Scientist: How does a small helical binder grip a site where leucines and a tryptophan lie among charged arginines? It has to cover greasy surface without stranding those charges. The target is an N-acetylmuramoyl-L-alanine amidase from Burkholderiaceae, possibly a single domain of it.

Target sequence: MTKLTADSVVYIVVHCSNTKPRQKVDKAYMERIHRLKGRLWIGYHYVLDRKGNIETGRALDQIGGHAPGFDNKSIGICMAGGLDQAGNRADNFTEVQRENLLQLVAVLHRQFPQAIVVGHRDLPNAKTECPNFDVKQFLQESGYVQPIHGAN

Starting 78-residue minibinder: QSEEELERELVERLSDEQFREPSSRFREKIKDRPGLTEEQLGNISVAEFISYFLETDPSGFSEEVKEIARRMIERERQ

Predicted complex (target, then binder):
């Protein structure tokens, strides 16, 4: 298996950029961050900036570089933010980011009907607090119904 | 001078356009190499990318970028 397919994608993984509210963080910013870490291409499939604009990264059939051990079975979404102005972890994503995340996830579920939406920290054996908010709780509180996933 | 410091210096001296377009050409050149997996393709480093163009078509890079990249190549051969 060399590319992502409707059957191979079982996670939609939400990340944050770990950036402060006033930082301008978009696709170009995340591309530069990944290059500074030695990666030639952005690892996410989508970036949502603080204004809720959605930019595309890697194509949906390309394996990402956002969740080690899970890249070959997931779509990666990066939400700009995740820190307060002092640099502490915070759930401070904007209302429009949250609304547009829901819309994006709904579109992605049409293409990847078996995928569940999780935060990076929700993946098995995760060693991170990313995306610094409870994605599953957010979806539940928003009335979003996840597909039934067979993962134990 | 660590490899991380050299890569950082390269990234800081190159514009987004100098990465995006040449990296697309680079991807097209290497994507069908025998034994290269999709995971390996997606994880190609900035260092590998720059080294390729220094050997094949350095005209798009400043002398500062070329010098930094030459030092990276020298270090890898040690």
């Amino acid at each position: 298996m060399t590319k992502l397919t409707a059957d191979s994608v079982v996670y939609i993984v939400v990340h944050c950029s770990n950036t402060k509210p006033r930082q301008k963080v978009d696709k170009a910013y995340m591309e530069r961050i990944h290059r500074l870490k030695g990666r030639l291409w952005i690892g996410y499939h989508y970036v949502l900036d603080r204004k809720g604009n959605i930019e595309t990264g890697r194509a949906l059939d390309q394996i990402g570089g956002h969740a080690p051990g899970f890249d070959n079975k997931s779509i990666g979404i990066c939400m700009a933010g995740g820190l307060d102005q002092a640099g502490n972890r915070a759930d401070n994503f904007t209302e429009v980011q949250r609304e547009n995340l829901l819309q994006l996830v709904a579109v992605l579920h049409r293409q990847f009907p078996q995928a569940i939406v999780v935060g990076h920290r929700d993946l098995p054996n995760a060693k991170t607090e990313c995306p610094n908010f409870d994605v599953k709780q957010f979806l539940q509180e928003s009335g979003y119904v996840q597909p039934i996933h067979g993962a134990n | 001078q660590s490899e991380e410091e050299l890569e950082r210096e390269l990234v800081e001296r190159l514009s987004d356009e100098q990465f995006r377009e040449p990296s697309s050409r680079f991807r097209e050149k290497i994507k069908d190499r025998p034994g290269l997996t999709e995971e390996q393709l997606g994880n190609i480093s900035v260092a590998e990318f720059i080294s390729y163009f220094l050997e094949t078509d350095p005209s798009g890079f400043s002398e500062e970028v070329k010098e930094i990249a030459r030092r990276m190549i020298e270090r890898e051969r040690q």

Colleague: All the structures and binding outcomes here are computed, not measured. The starting binder, our first incumbent, cannot be placed reliably on the target.

Scientist: What does p.Leu41Phe + p.Val46Gln do to the binder?

Colleague: The modelled interface deteriorates. Helix 3 gains an aromatic ring and helix 4 a polar amide, but neither design docks convincingly, so contacts offer no explanation.

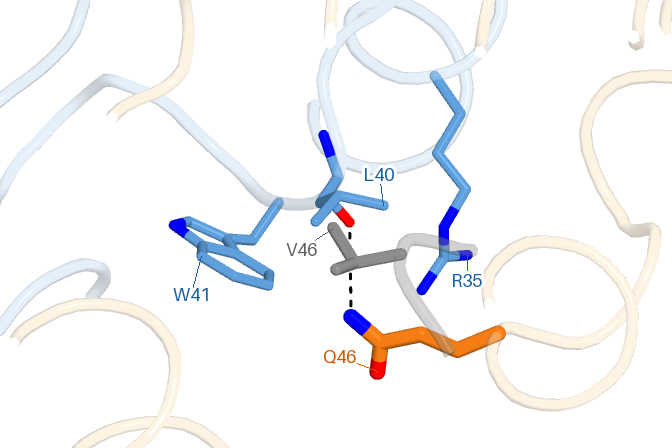
Superposed designs show p.Val46Gln with target Arg35, Leu40 and Trp41; the old side chain is gray, the new orange and target residues blue. Dashes in these pictures mark polar contacts in a single prediction; the text follows the consensus of the predictions, so the two can differ.

Scientist: And p.Phe49Leu?

Colleague: Again the modelled interface deteriorates. Helix 4 trades a ring for a smaller hydrophobe, with the binder's placement still uncertain.

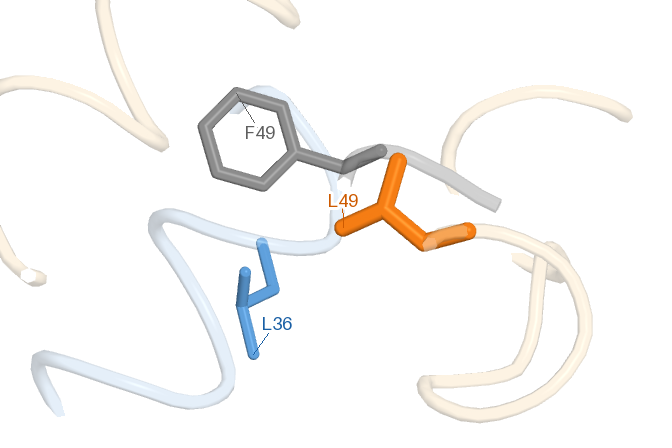
An overlay shows p.Phe49Leu with target Leu36.

Scientist: What about p.Val11Asp?

Colleague: This variant worsens the modelled interface. A carboxylate replaces a small hydrophobe in helix 1, with no dependable contacts to interpret.

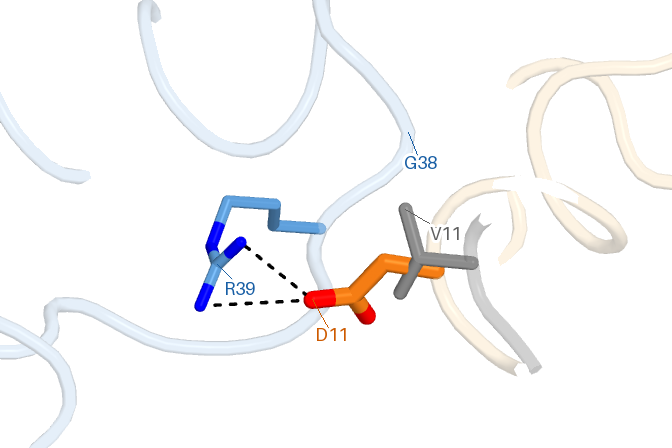
An overlay shows p.Val11Asp with target Gly38 and Arg39.

Scientist: How does p.Val11Glu + p.Gly42Glu fare?

Colleague: The modelled interface deteriorates. Helices 1 and 3 each gain an acid, yet the binder finds no settled position, despite the target's arginines.

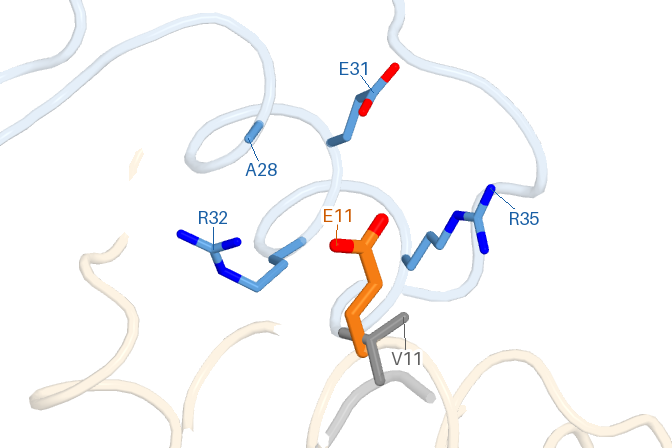
Superposed designs show p.Val11Glu with target Ala28, Glu31, Arg32 and Arg35.

Scientist: And p.Phe53Trp?

Colleague: The modelled interface improves greatly, and this variant becomes the incumbent. The binder now adopts a credible pose, although its Trp53, in helix 4, makes no consistent target contact. The larger ring may act indirectly, perhaps by steadying the binder's own helices.

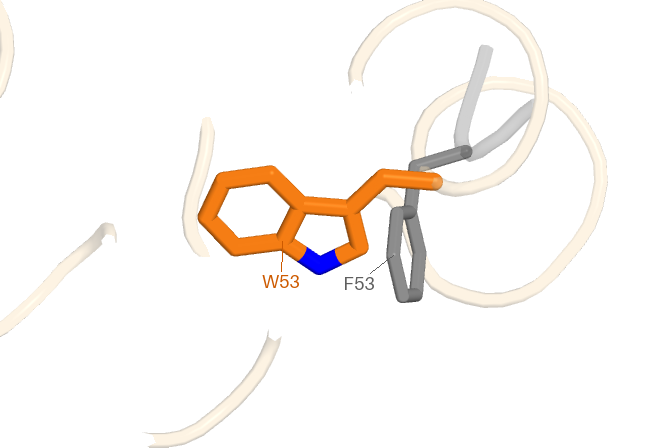
The mutation p.Phe53Trp appears with no target residue nearby.

Scientist: What happens with p.Arg27Asn + p.Ile44Met?

Colleague: The modelled interface deteriorates sharply. In the incumbent, Arg27 of helix 2 and loop residue Ile44 both rest against target Trp41, and Ile44 forms a backbone-to-backbone hydrogen bond with target Leu40. Docking now becomes unreliable, possibly because a shorter asparagine or a more flexible methionine covers the indole poorly.

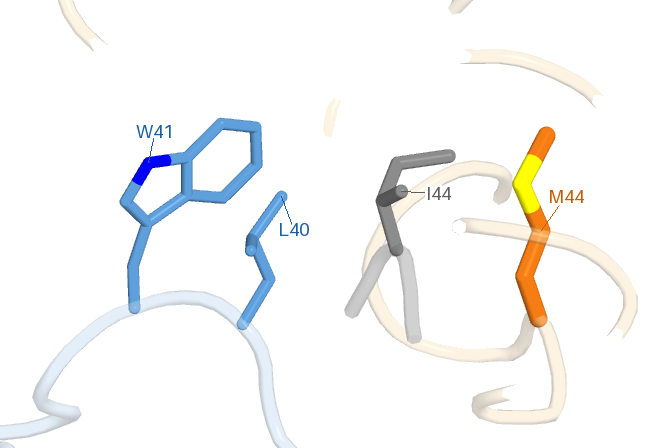
An overlay shows p.Ile44Met with target Leu40 and Trp41.

Scientist: And p.Val11His + p.Leu14Asn?

Colleague: That gives a much poorer modelled interface. Binder Val11 and loop residue Leu14 hydrogen-bond through their backbones to target Arg32, while Val11 nestles against target Arg35 and Leu36. With both made polar, no clear pose remains; lost hydrophobic packing is a plausible cause.

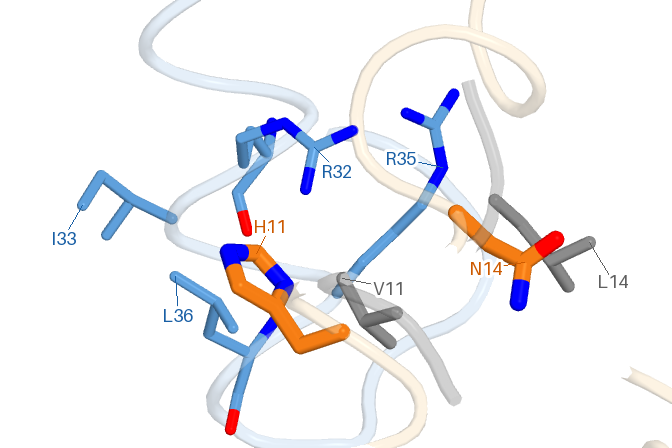
Superposed designs show p.Val11His + p.Leu14Asn with target Arg32, Ile33, Arg35 and Leu36.

Scientist: What of p.Val11Tyr alone?

Colleague: The modelled interface deteriorates severely. Valine's fit against target Arg35 and Leu36 gives way to uncertain docking, suggesting that this spot cannot accommodate a bulky phenol.

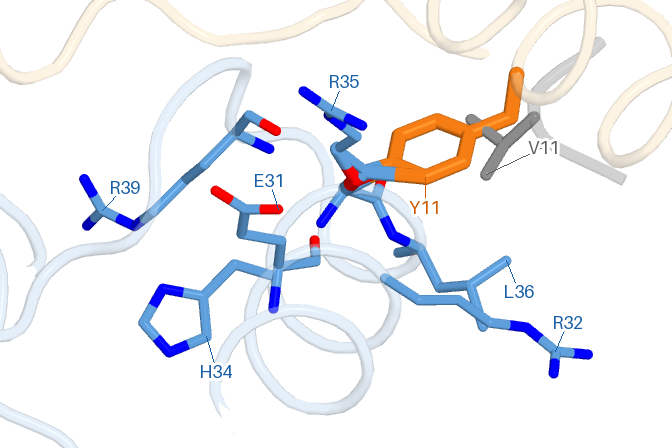
The view shows p.Val11Tyr with target residues including Arg32, Arg35 and Leu36.

Scientist: How about p.Arg27Tyr + p.Gln40Glu?

Colleague: The modelled interface improves, and both mutations carry forward. Binder Tyr27 lies against target Trp41, as the arginine does, while position 40 in helix 3 has no stable target contact either way. An aromatic partner may suit the indole better, but the two mutations' effects cannot be separated.

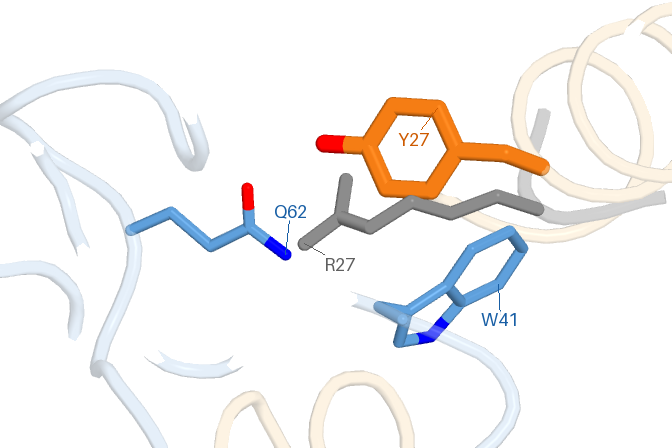
The view shows p.Arg27Tyr with target Trp41 and Gln62.

Scientist: And p.Pro22Gly + p.Ser51Asp?

Colleague: Here the modelled interface deteriorates. Neither position, in helices 2 and 4 respectively, engages the target steadily before or after. Elsewhere, binder Asp16 gains contact with target Arg32 while binder Phe26 leaves target Trp41, hinting at an indirect shift.

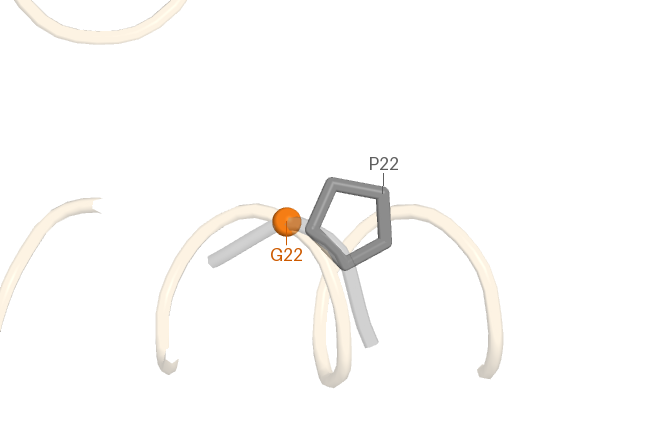
The mutation p.Pro22Gly appears without neighbouring target residues.

Scientist: What does p.Glu3Ala + p.Ser15Thr do?

Colleague: It improves the modelled interface, so both join the incumbent. Position 3 in helix 1 and loop position 15 lack persistent target contacts in either design, leaving the gain unexplained. Alanine's preference for helices is one possibility.

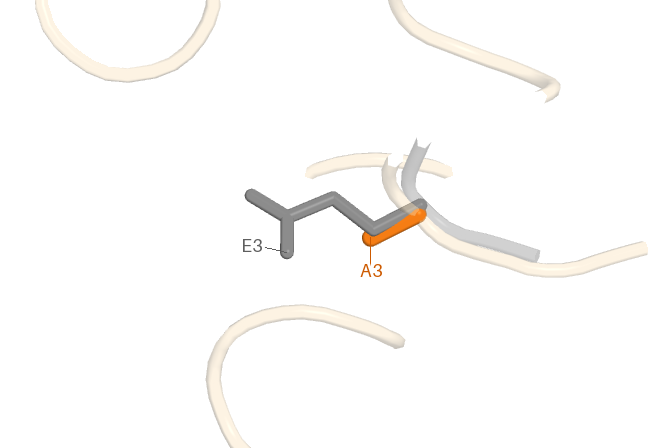
The mutation p.Glu3Ala appears with no target residue in range.

Scientist: And p.Val11Ile + p.Glu39Arg?

Colleague: The modelled interface deteriorates markedly. Binder Ile11 still meets target Arg35 and Leu36 but loses the backbone hydrogen bond to Arg32. In helix 3, Arg39 gives up glutamate's contact with target Met1. Binder Ser23 and Leu41 also disengage from target Trp41, although binder Ile44 reaches it and Glu38 reaches target Ile63. Either the extra bulk or the charge reversal could be shifting the binder.

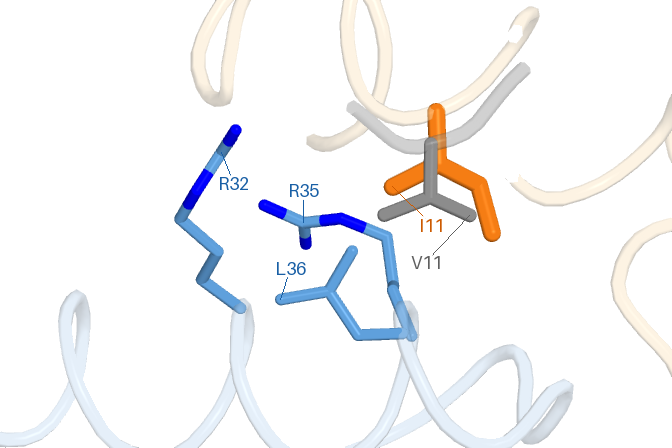
The view shows p.Val11Ile with target Arg32, Arg35 and Leu36.

Scientist: How does p.Glu7Gln + p.Arg8Leu fare?

Colleague: A large deterioration of the modelled interface follows. In helix 1, Gln7 skims target residues Arg35 through Gly38, where glutamate brushes only Gly38, and Leu8 settles against target Leu36, which arginine merely grazes. Target Trp41 exchanges binder Ser23 for Ile44. These contacts do not readily explain so large a loss.

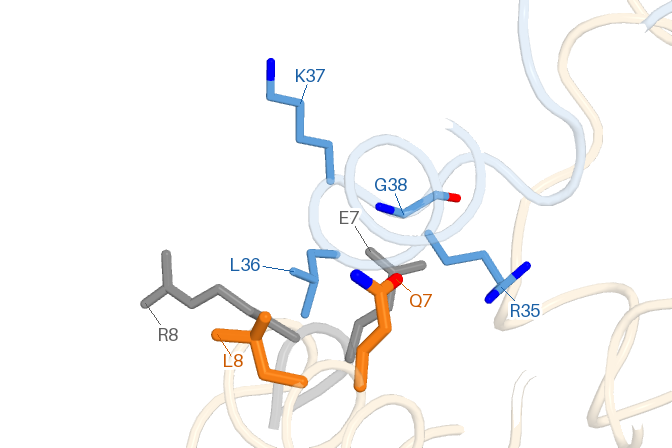
The view shows p.Glu7Gln + p.Arg8Leu with target Arg35, Leu36, Lys37 and Gly38.

Scientist: What about p.Glu7Asp + p.Phe49Leu?

Colleague: The modelled interface deteriorates badly. Binder Glu7 only brushes target Gly38, whereas Phe49 sits against target Leu40; shortening both leaves no trustworthy pose. Losing the ring is the likelier cause, since p.Phe49Leu alone also sets back the starting design.

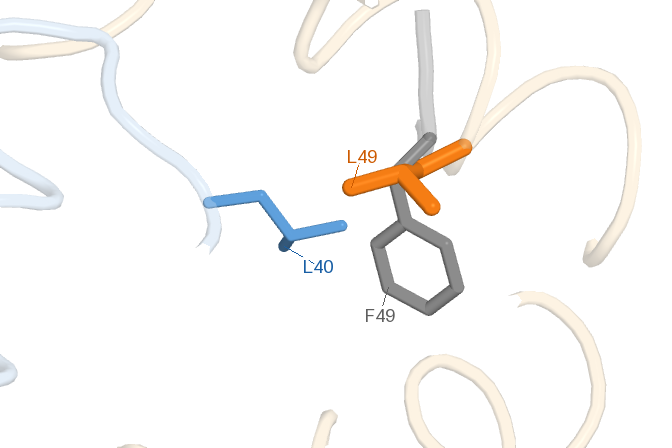
An overlay shows p.Phe49Leu with target Leu40.

Scientist: And p.Phe19Leu + p.Leu41Ala?

Colleague: This makes the modelled interface far worse. The incumbent's Phe19, in helix 2, leans on target Arg35, and its Leu41 backbone hydrogen-bonds to target Trp41. The variant has no definite placement. Smaller side chains may remove packing or support for that backbone, though neither mutation can be singled out.

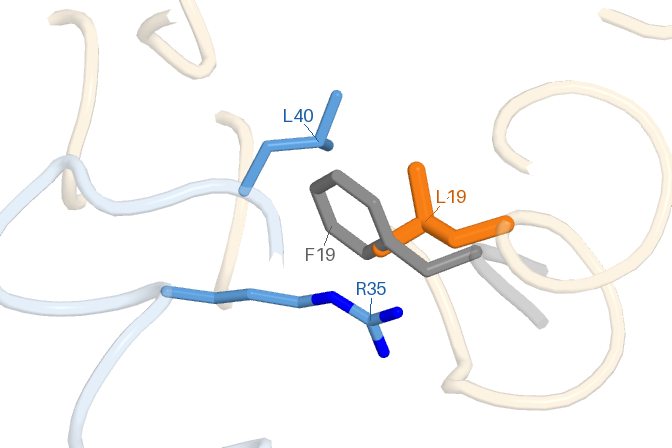
The view shows p.Phe19Leu with target Arg35 and Leu40.

Scientist: What does p.Pro22Gly do by itself?

Colleague: The modelled interface is essentially unchanged, and the incumbent keeps proline. Neither residue maintains target contact. This points to p.Ser51Asp as the liability in the earlier pair, although the background now differs slightly.

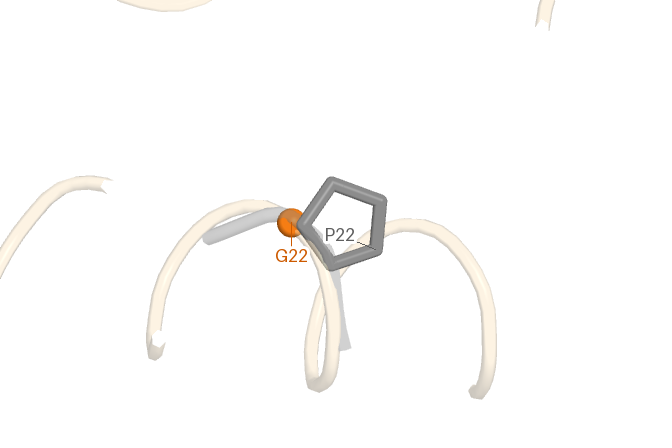
The mutation p.Pro22Gly appears with no target residue nearby.

Scientist: And p.Glu7Arg + p.Val46Ile?

Colleague: The modelled interface deteriorates. Binder Arg7 goes beyond glutamate's glancing contact, lying along target Leu36, Lys37 and Gly38 and hydrogen-bonding to the Leu36 backbone. Ile46 retains valine's packing against target Arg35 and Gly38 and its backbone bond to Gly38. Binder Arg8 and Ile44 gain contacts too, but Ser23 and Leu41 lose target Trp41, and Glu39 loses target Met1. Those losses may outweigh the gains.

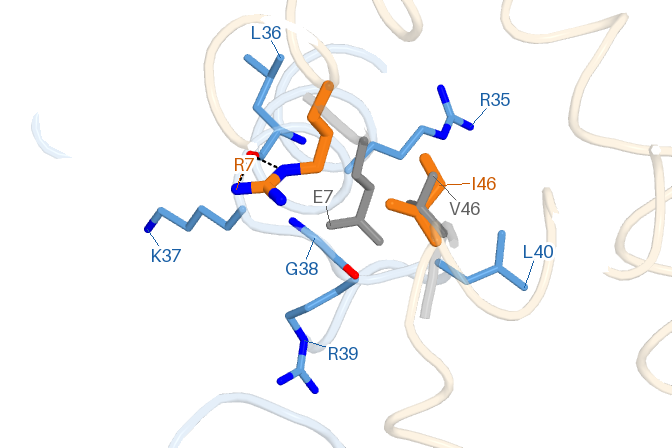
The view shows p.Glu7Arg + p.Val46Ile with target residues Arg35 through Leu40.

Scientist: How about p.Phe19Tyr?

Colleague: One added hydroxyl makes the modelled interface deteriorate steeply. Both rings lie against target Arg35, so the contacts give no reason. Perhaps the hydroxyl is partly buried without a good hydrogen-bond partner.

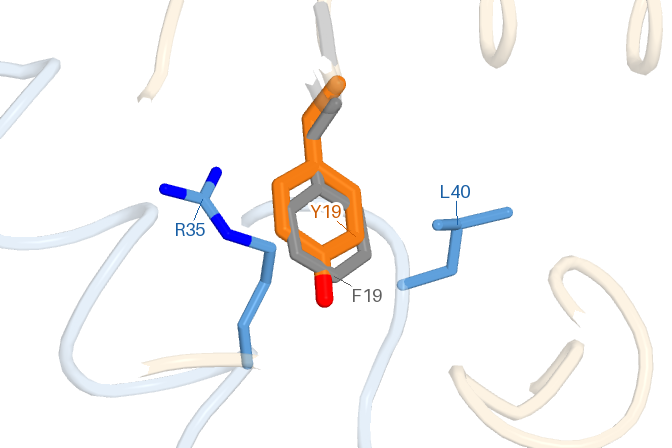
The view shows p.Phe19Tyr with target Arg35 and Leu40.

Scientist: And p.Phe19Tyr + p.Glu38Asn?

Colleague: The modelled interface deteriorates greatly. Binder Tyr19 touches target Leu40 as well as Arg35. In helix 3, Asn38 keeps contact with target Thr2 and adds Ile63, but forfeits glutamate's packing and salt bridge with Lys3, as suits a neutral amide. Binder Glu39 also leaves target Met1. Because the tyrosine alone is so damaging, the salt bridge's value remains unclear.

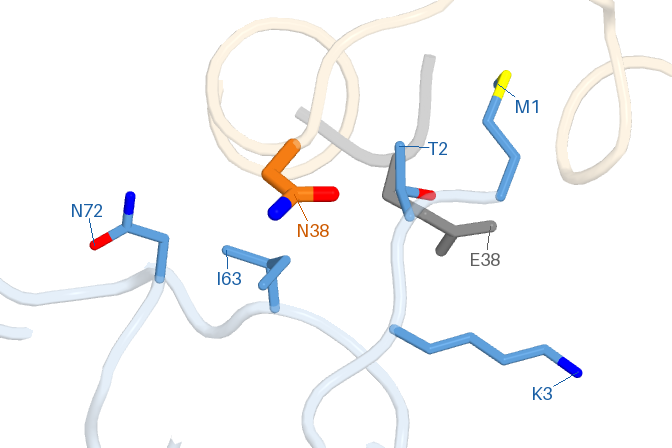
The view shows p.Glu38Asn with target Met1, Thr2, Lys3, Ile63 and Asn72.

Scientist: Which design comes out best?

Colleague: The one carrying p.Glu3Ala + p.Ser15Thr + p.Arg27Tyr + p.Gln40Glu + p.Phe53Trp. Its interface is confidently predicted and far improved over the start.

Its sequence: QSAEELERELVERLTDEQFREPSSRFYEKIKDRPGLTEEELGNISVAEFISYWLETDPSGFSEEVKEIARRMIERERQ

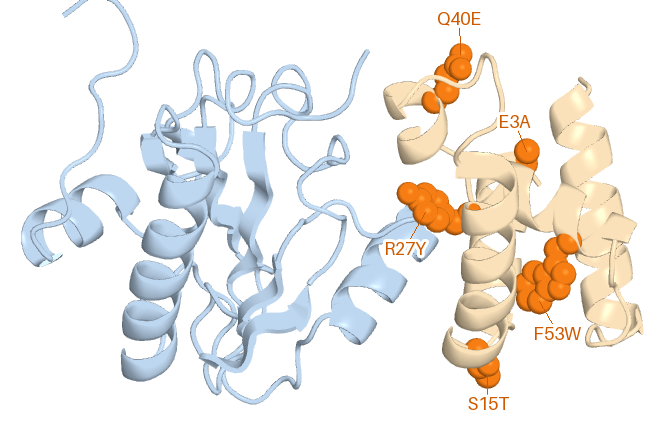
The whole complex shows the target in pale blue, the binder in pale orange and side chains that differ from the start as orange spheres.

Scientist: So what does this target want from a binder?

Colleague: The predictions favor close hydrophobic packing bordered by complementary charges. Against target Arg35 and Leu36, they favor a compact valine at binder position 11, with Phe19 and Val46 also covering Arg35. Around target Leu40 and Trp41, the preferred design supplies the rings of Phe26, Tyr27 and Phe49 plus the small Ser23, and Tyr27 hydrogen-bonds to target Gln62.

The backbones of binder Leu41, Gly42, Ile44 and Val46 hydrogen-bond to target Trp41, Arg58, Leu40 and Gly38 respectively. Salt bridges join binder Asp16 to target Arg32 and Arg35, binder Arg20 to target Glu31, and binder Glu38 to target Lys3, though no variant isolates their worth.

The predictions also favor tryptophan at binder position 53, away from the contact surface. They disfavor tyrosine at 11 or 19, aspartate at 11, leucine at 49 and, less certainly, aspartate at 51. Nor do they reward variants that add contacts through positions 7 and 8 while disturbing those around target Trp41.